# Mutations in a minibinder against a Planktothrix PAS domain-containing protein

The target is a PAS domain-containing protein from Planktothrix.

Target sequence: MIKGLTDVQWLRIAEEIMNETRPTFLVNMTQHKNVLVNSAACELMGCSADELLSRDLAPLWVPPGELKPISYSVQLPPHLAEFHKLLSQQSELINHTFTNWKPAGDNSDAHWVRWNDDIRFVELDGNPYRLMRVNGFETIRA

Starting binder: MSDDLDGLSFDDFSDDDKALLRRFYSKHADFFKAIYPNITENPTDDDLVAFYKAVRRLRRNGFS

Folding the sequences together gives this model.
């Protein structure tokens, strides 16, 4: 039985995330959900890990010039699909800039955010994930 | 389809992976107490495996 190698790959990634000082998110690229976040990510987003893990992330990836989501209720938003394609091809994107919609929270209005992240493609048990480490961000429509 | 974790024991881990699990537990287990409340200073091998199973199940948010 070859359980040891496959079984600990997840733990190695989890340790990387927990040791990271930058806000860090591990996102399932098929389900479009965070599956692990660190304390810095919770502080950055102003909400609990449970809330971050529950969010559907796909609708947040709409073009910045469009003030409302494109109607792709059953499809991946176009620029998220392009981002996933690029990441899958490159395996890693350093200082990558992207924009998404941050919905209203308990103590903030909804607004656009431009991110600068180091992003790495990770495959765990045949499922694709993206590991997002935040270098910086700015509010566009605060 | 059975849970691949059901038959997992600490002896199934390599020596390097055992060390990783012990280190991770020691440094980070408190962060996960919402999903694994049974954290102790001197975990048994079974405690470490149970903790690993709990943390690994976090990635299963996408298995619906």
């Amino acid at each position: 039985m070859i359980k040891g190698l496959t079984d600990v790959q997840w733990l190695r990634i989890a340790e990387e995330i927990m040791n990271e000082t930058r806000p860090t998110f591990l996102v399932n690229m098929t389900q479009h959900k965070n599956v692990l976040v660190n304390s810095a990510a919770c502080e950055l987003m102003g909400c609990s890990a449970d809330e971050l893990l529950s969010r559907d992330l796909a609708p947040l990836w709409v073009p910045p010039g469009e003030l409302k989501p494109i109607s792709y209720s059953v499809q991946l938003p176009p620029h998220l699909a392009e981002f996933h394609k690029l990441l899958s091809q490159q395996s890693e994107l350093i200082n990558h800039t992207f924009t998404n919609w941050k919905p209203a929270g308990d103590n903030s209005d909804a607004h656009w955010v431009r991110w600068n992240d180091d992003i790495r493609f990770v495959e765990l048990d045949g499922n694709p994930y993206r590991l997002m480490r935040v270098n910086g961000f700015e509010t566009i429509r605060a | 389809m059975s849970d691949d974790l059901d038959g997992l024991s600490f002896d199934d881990f390599s020596d390097d992976d055992k060390a990783l699990l012990r280190r991770f537990y020691s440094k980070h287990a408190d962060f996960f107490k919402a999903i694994y409340p049974n954290i102790t200073e001197n975990p048994t091998d079974d405690d470490l495996v149970a903790f690993y199973k709990a943390v690994r199940r976090l990635r299963r948010n996408g298995f619906s």

All structures and effects on binding are computed rather than measured, and may be mistaken.

## Design 1: arginine 23 to glutamate, phenylalanine 31 to tyrosine

Both mutations fall in the first helix of the starting binder, the initial reference. Arg23 forms a salt bridge with target Glu15, while Phe31 rests against target Met18, Val37 and Asn38.

The design is predicted to bind worse, and the reference stands. Its placement is too uncertain to assign contacts. Glutamate would probably repel target Glu15, and the tyrosine hydroxyl may be costly to bury, but the two effects cannot be separated.

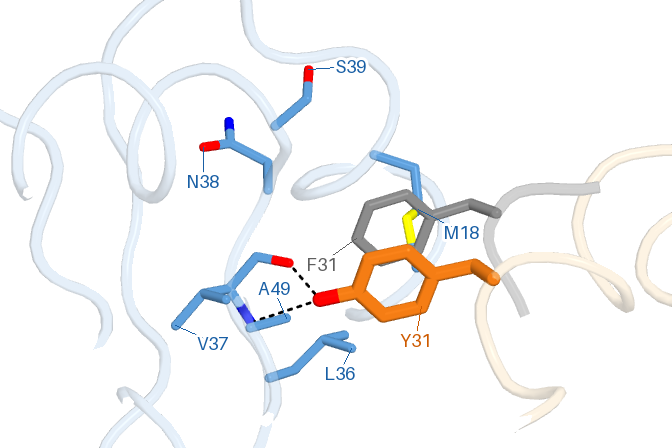
Phenylalanine 31 (gray, old) to tyrosine (orange, new), with target residues including Met18, Val37 and Asn38 in blue. These views use one predicted model apiece and draw its polar contacts as dashes; only those that persist from model to model count as bonds in the text.

## Design 2: valine 55 to glutamate, arginine 59 to glutamine

In the binder's second helix, both original residues touch target Trp10. Val55 also makes a backbone hydrogen bond to it, and Arg59 pairs with target Asp125.

The calculation strongly favors this design, which becomes the reference. Glu55 stays against target Trp10 without the hydrogen bond. Gln59 nestles among target Trp10, Leu124 and Tyr129, with a hydrogen bond to Tyr129 and backbone hydrogen bonds to Asn28 and Tyr129. Binder Arg60 takes over the salt bridge, and binder Ile35 reaches target Ala49 and Leu53, although binder Arg23 and His28 lose their polar links to target Glu15 and Asn19. A shorter, neutral side chain at 59 may let the helix seat more closely, but neither mutation can be credited alone.

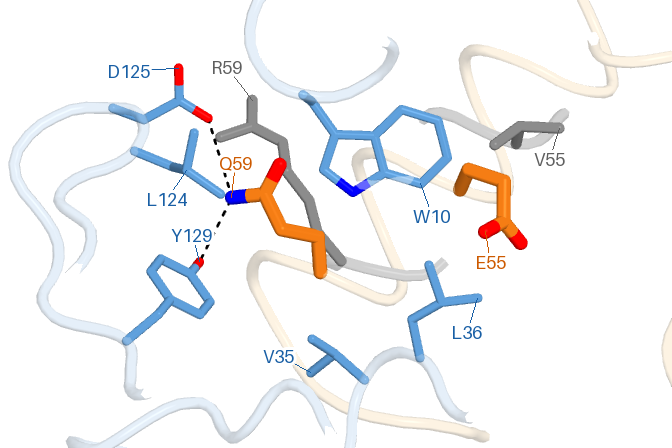
Arginine 59 to glutamine and valine 55 to glutamate, near target Trp10, Asp125 and Tyr129.

## Design 3: aspartate 12 to leucine, leucine 58 to methionine

Asp12, in a binder loop, only grazes target Thr6. Leu58, in the second helix, lies against target Val35 and Leu53.

The pair is predicted to be deleterious and is dropped. Leu12 finds target Ile2, while Met58 keeps target Val35 but loses Leu53. Branched leucine may fill this nonpolar patch better than flexible methionine.

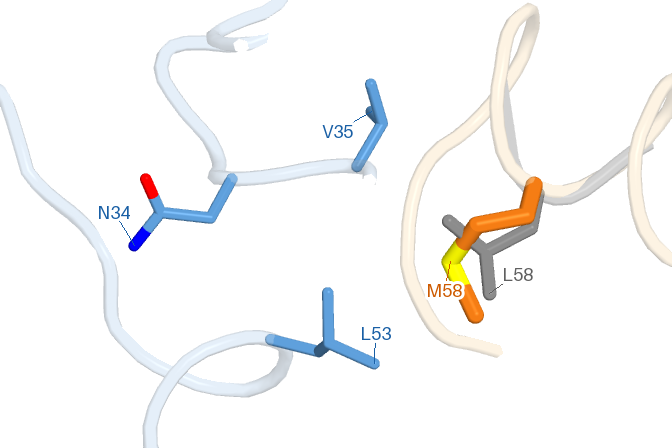
Leucine 58 to methionine, beside target Asn34, Val35 and Leu53.

## Design 4: isoleucine 35 to leucine, phenylalanine 63 to tyrosine

Ile35, in the binder's first helix, touches target Ala49 and Leu53. Phe63, in its terminal loop, covers target Asp50, Leu53 and Ser54.

This design is predicted to bind better, and both mutations pass into the reference. Leu35 adds contact with target Asp50. Tyr63 retains the ring's contacts and gains a hydrogen bond to target Asp50 and a backbone hydrogen bond to target Lys33. Binder Arg23 also recovers its salt bridge. The hydroxyl plausibly suits a site where a carboxylate borders nonpolar surface, though leucine may share the credit.

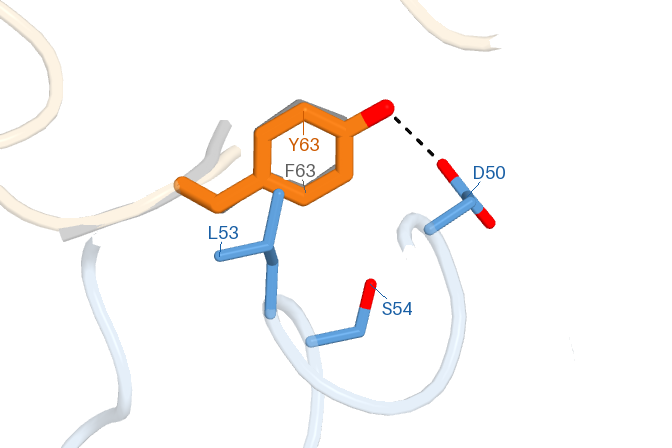
Phenylalanine 63 to tyrosine, beside target Asp50, Leu53 and Ser54.

## Design 5: phenylalanine 13 to methionine, phenylalanine 24 to tyrosine

The binder's loop residue Phe13 meets target Thr6 and Val8. Phe24, in the first helix, sits against target Leu11, Ala14, Glu15 and Met18.

Predicted binding is far worse, and the reference is unchanged. No dependable bound arrangement emerges. The largely nonpolar site around position 24 may have no room or partner for a hydroxyl, and methionine may replace the loop's ring poorly.

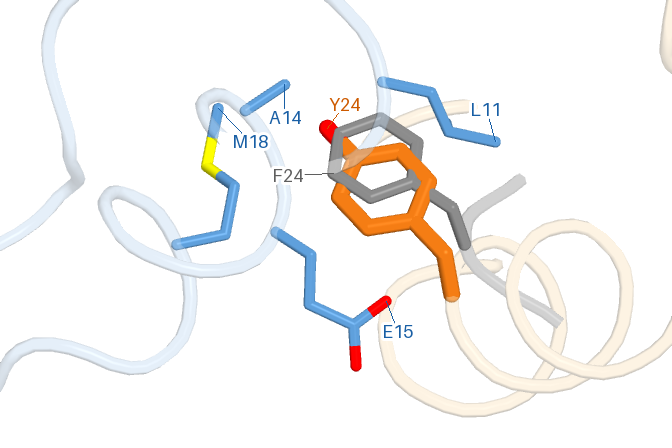
Phenylalanine 24 to tyrosine, among target Leu11, Ala14, Glu15 and Met18.

## Design 6: phenylalanine 24 to arginine, phenylalanine 31 to leucine

These rings of the binder's first helix share target Met18. Phe24 also covers target Leu11, Ala14 and Glu15, and Phe31 now spans target Val37, Asn38, Ser39 and Ala49.

The combination is strongly disfavored by the calculation and set aside. Its contacts are uncertain, but arginine would bring charge into a hydrophobic site, and leucine would probably cover less surface than the ring.

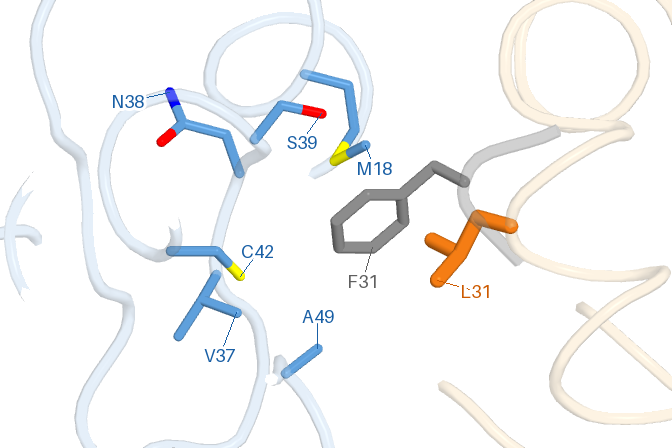
Phenylalanine 31 to leucine, overlaid on the reference pose near target Met18, Val37 and Ala49.

## Design 7: phenylalanine 13 to leucine, phenylalanine 31 to histidine

Binder Phe13 lies over target Thr6 and Val8, and binder Phe31 occupies the patch around target Met18, Val37 and Ala49.

The mutations are predicted to be highly deleterious, and neither is kept. The binder cannot be placed reliably. Histidine is aromatic but smaller and more polar, so it may suit the patch poorly; the ring lost at 13 could matter as well.

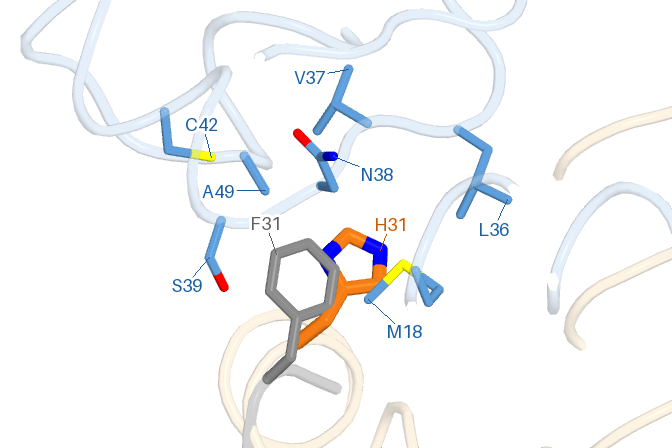
Phenylalanine 31 to histidine, overlaid on the reference pose near target Met18, Val37 and Ala49.

## Design 8: aspartate 17 to glutamate, leucine 58 to glutamate

Asp17, in the binder's first helix, touches target Val8 and forms a salt bridge with target Arg12. Binder Leu58 contacts target Val35 and Leu53.

This design is predicted to bind far worse than the reference, which stays. Its geometry is unresolved. A carboxylate at 58 would likely shed water without finding a compensating partner, while the longer acid at 17 might misalign the salt bridge.

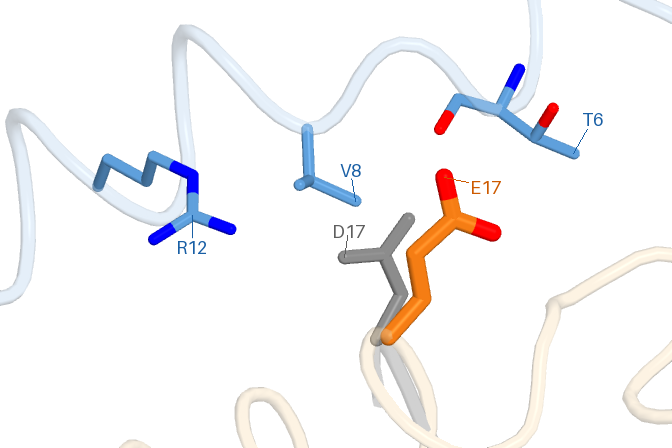
Aspartate 17 to glutamate, overlaid on the reference pose beside target Thr6, Val8 and Arg12.

## Design 9: leucine 35 to lysine, tyrosine 63 to valine

Both binder residues lean on target Asp50 and Leu53. Leu35 also reaches target Ala49, while Tyr63 touches target Ser54 and hydrogen-bonds to Asp50.

The calculation disfavors the pair, so the reference holds. Lys35 merely brushes target Asp50 and Leu53, forming no salt bridge. Val63 keeps target Leu53 and the backbone bond to Lys33, but loses Asp50 and Ser54. Covering this target helix appears more valuable than offering it an opposite charge.

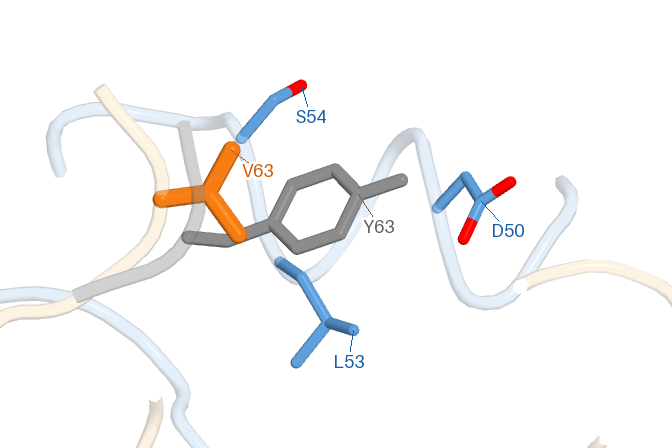
Tyrosine 63 to valine, beside target Asp50, Leu53 and Ser54.

## Design 10: histidine 28 to tyrosine, leucine 35 to isoleucine

Along the binder's first helix, His28 touches target Met18, and Leu35 touches target Ala49, Asp50 and Leu53.

The predicted effect is deleterious, and both mutations are discarded. Tyr28 keeps target Met18 and hydrogen-bonds to Asn19, while Ile35 loses target Asp50. Other contacts shift: binder Phe32 leaves target Met18, for example, and binder Tyr52 trades target Trp10 for Leu11. The altered packing may outweigh the new hydrogen bond.

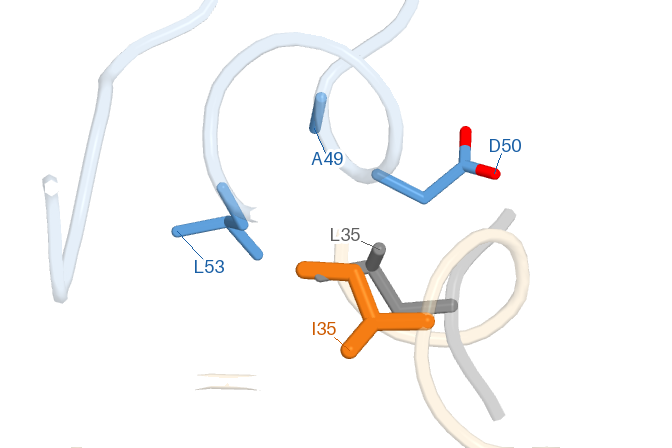
Leucine 35 to isoleucine, beside target Ala49, Asp50 and Leu53.

## Design 11: aspartate 17 to histidine, phenylalanine 32 to leucine

Binder Asp17 pairs with target Arg12. Farther along the same helix, Phe32 rests on target Met18 and Leu36.

Binding is predicted to be much worse, leaving the reference in place. No trustworthy complex is obtained. Histidine lacks the negative charge for the salt bridge, and leucine may be too small to span the ring's two partners.

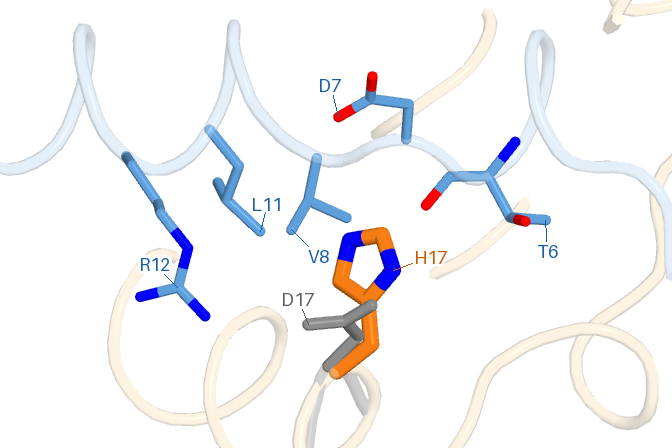
Aspartate 17 to histidine, overlaid on the reference pose near target Val8, Leu11 and Arg12.

## Design 12: lysine 27 to threonine, phenylalanine 32 to leucine

Lys27, in the binder's first helix, hydrogen-bonds to target Asn19, while binder Phe32 bridges target Met18 and Leu36.

The calculation heavily disfavors this design, and it is not adopted. Its contacts cannot be read with confidence, though threonine is probably too short to reach target Asn19. Leucine at 32 accompanies a second large loss, which casts suspicion on it without isolating it.

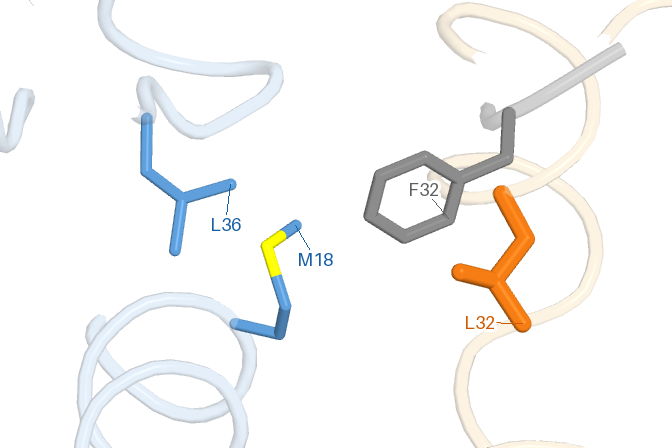
Phenylalanine 32 to leucine, beside target Met18 and Leu36.

## Design 13: histidine 28 to alanine, glutamate 55 to methionine

Binder His28 contacts target Met18, and binder Glu55 lies alongside target Trp10.

The design is predicted to bind worse and does not replace the reference. Met55 still meets target Trp10, but Ala28 has no lasting partner. Despite some gains elsewhere, binder Phe13 loses target Thr6 and Val8, and binder Asp17 loses its salt bridge. Removing bulk at 28 may shift the first helix, although an effect of methionine cannot be excluded.

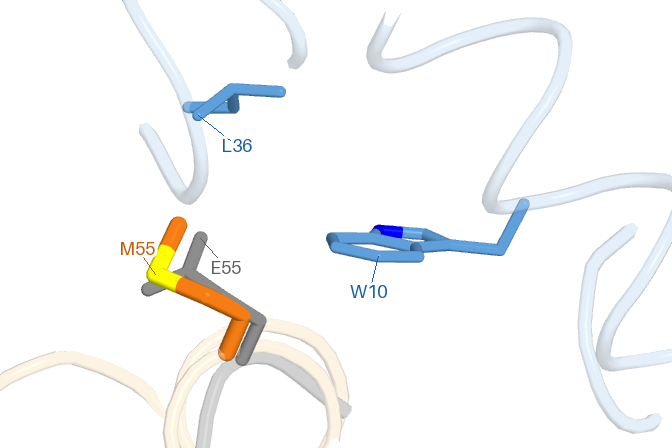
Glutamate 55 to methionine, near target Trp10 and Leu36.

## Design 14: phenylalanine 13 to alanine, aspartate 17 to glutamate

These binder residues share target Val8. Phe13 also touches target Thr6, and Asp17 pairs with target Arg12.

Together the mutations are predicted to be severely deleterious, and they are dropped. The binding mode is uncertain. Alanine removes the ring and glutamate lengthens the acid, so both could loosen the same end of the interface.

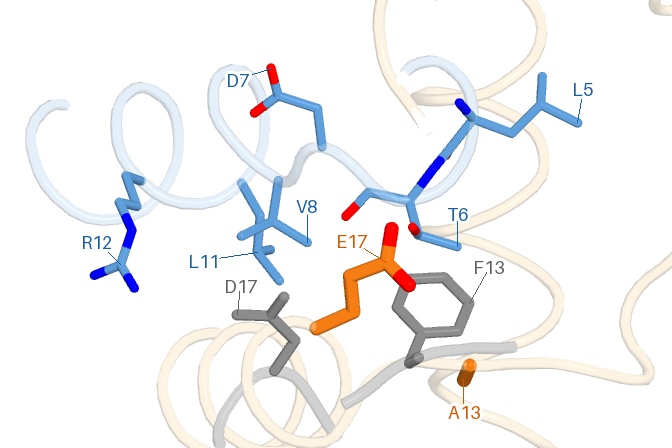
Aspartate 17 to glutamate and phenylalanine 13 to alanine, overlaid on the reference pose near target Thr6, Val8 and Arg12.

## Design 15: leucine 20 to phenylalanine, leucine 35 to asparagine

In the binder's first helix, Leu20 meets target Leu11, and Leu35 meets target Ala49, Asp50 and Leu53.

The calculation favors the reference by a wide margin and gives the variant no convincing position. Phenylalanine may crowd the opposing helix, while asparagine would offer a polar amide to a partly hydrophobic surface.

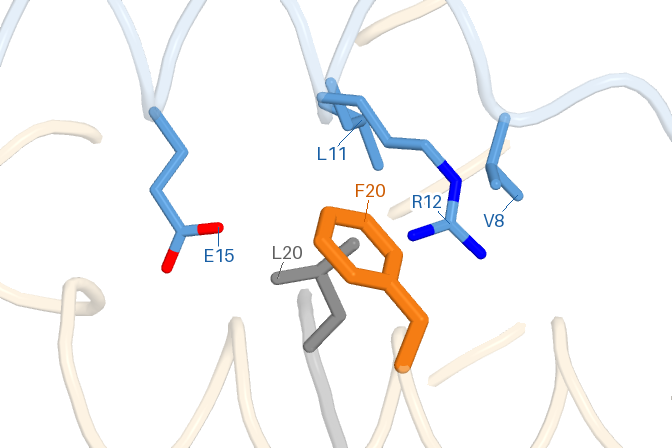
Leucine 20 to phenylalanine, near target Val8, Leu11, Arg12 and Glu15.

## Design 16: phenylalanine 13 to tyrosine, leucine 58 to tyrosine

Binder Phe13 contacts target Thr6 and Val8, and binder Leu58 contacts target Val35 and Leu53.

Far worse binding is predicted, and neither tyrosine is retained. Without a reliable model the cause is conjecture: the ring may be too bulky at 58, or either hydroxyl may lack a partner.

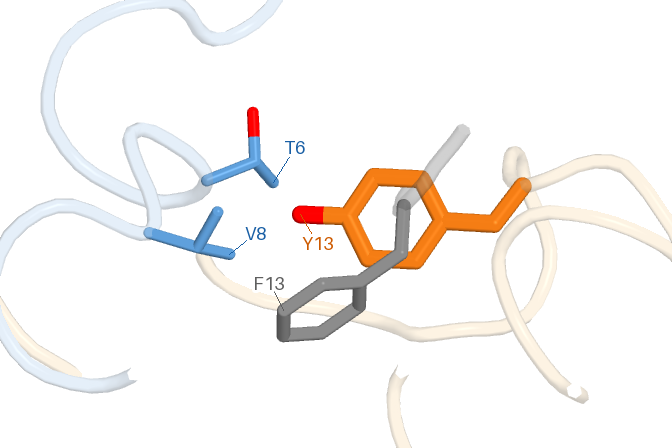
Phenylalanine 13 to tyrosine, overlaid on the reference pose beside target Thr6 and Val8.

## Design 17: phenylalanine 24 to tyrosine, glutamine 59 to histidine

Binder Phe24 covers target Leu11, Ala14, Glu15 and Met18. In the reference, binder Gln59 touches target Trp10, Val35, Leu124 and Tyr129, and hydrogen-bonds to Asp125 and Tyr129.

The pair is strongly disfavored by the calculation, with no well-defined complex. A rigid imidazole may not reproduce glutamine's hydrogen bonds, but tyrosine at 24 also figures in design 5 and could account for the loss.

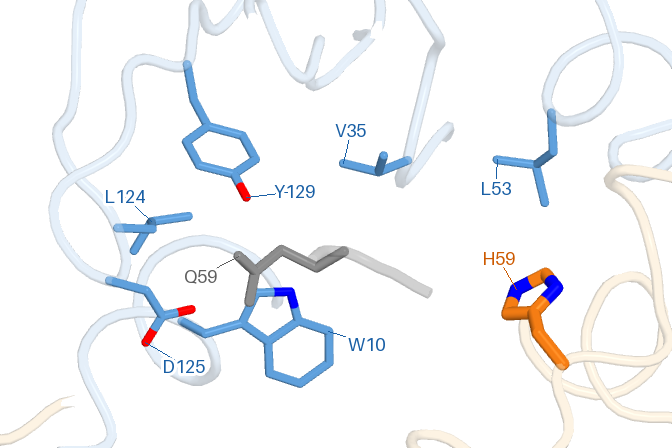
Glutamine 59 to histidine, overlaid on the reference pose near target Trp10, Leu124, Asp125 and Tyr129.

## The resulting binder

Design 4 is the best overall and is predicted to bind far better than the start, with a confidently modelled interface. It carries isoleucine 35 to leucine, valine 55 to glutamate, arginine 59 to glutamine and phenylalanine 63 to tyrosine.

Final binder: MSDDLDGLSFDDFSDDDKALLRRFYSKHADFFKALYPNITENPTDDDLVAFYKAERRLQRNGYS

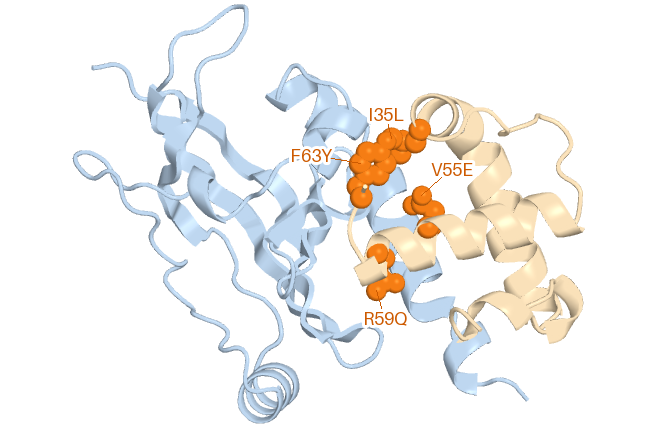
The final complex, with the target pale blue, the binder pale orange and the side chains changed from the start as orange spheres.

## What the target asks of a binder

Because the mutations come in pairs, preferences at single positions are inferences. The predictions favor a hydrophobic binder face built from Phe24, Phe31 and Phe32 around target Met18, supported by binder His28, with Phe13 over target Val8. Leucines suit binder positions 20, against target Leu11, and 35 and 58, against target Leu53.

Among polar groups, they favor binder Asp17 opposite target Arg12, Arg23 opposite target Glu15, Lys27 near target Asn19, and Arg56 and Arg60 near target Asp125. Binder Gln59 with Glu55 suits the region around target Trp10 and Tyr129, and binder Tyr63 offers both a ring and a hydroxyl to target Asp50.

The predictions argue against shrinking the binder's four interface phenylalanines, adding hydroxyls at 13, 24 or 31, altering Asp17, or putting charged, polar or bulky aromatic groups in place of the leucines at 20, 35 and 58.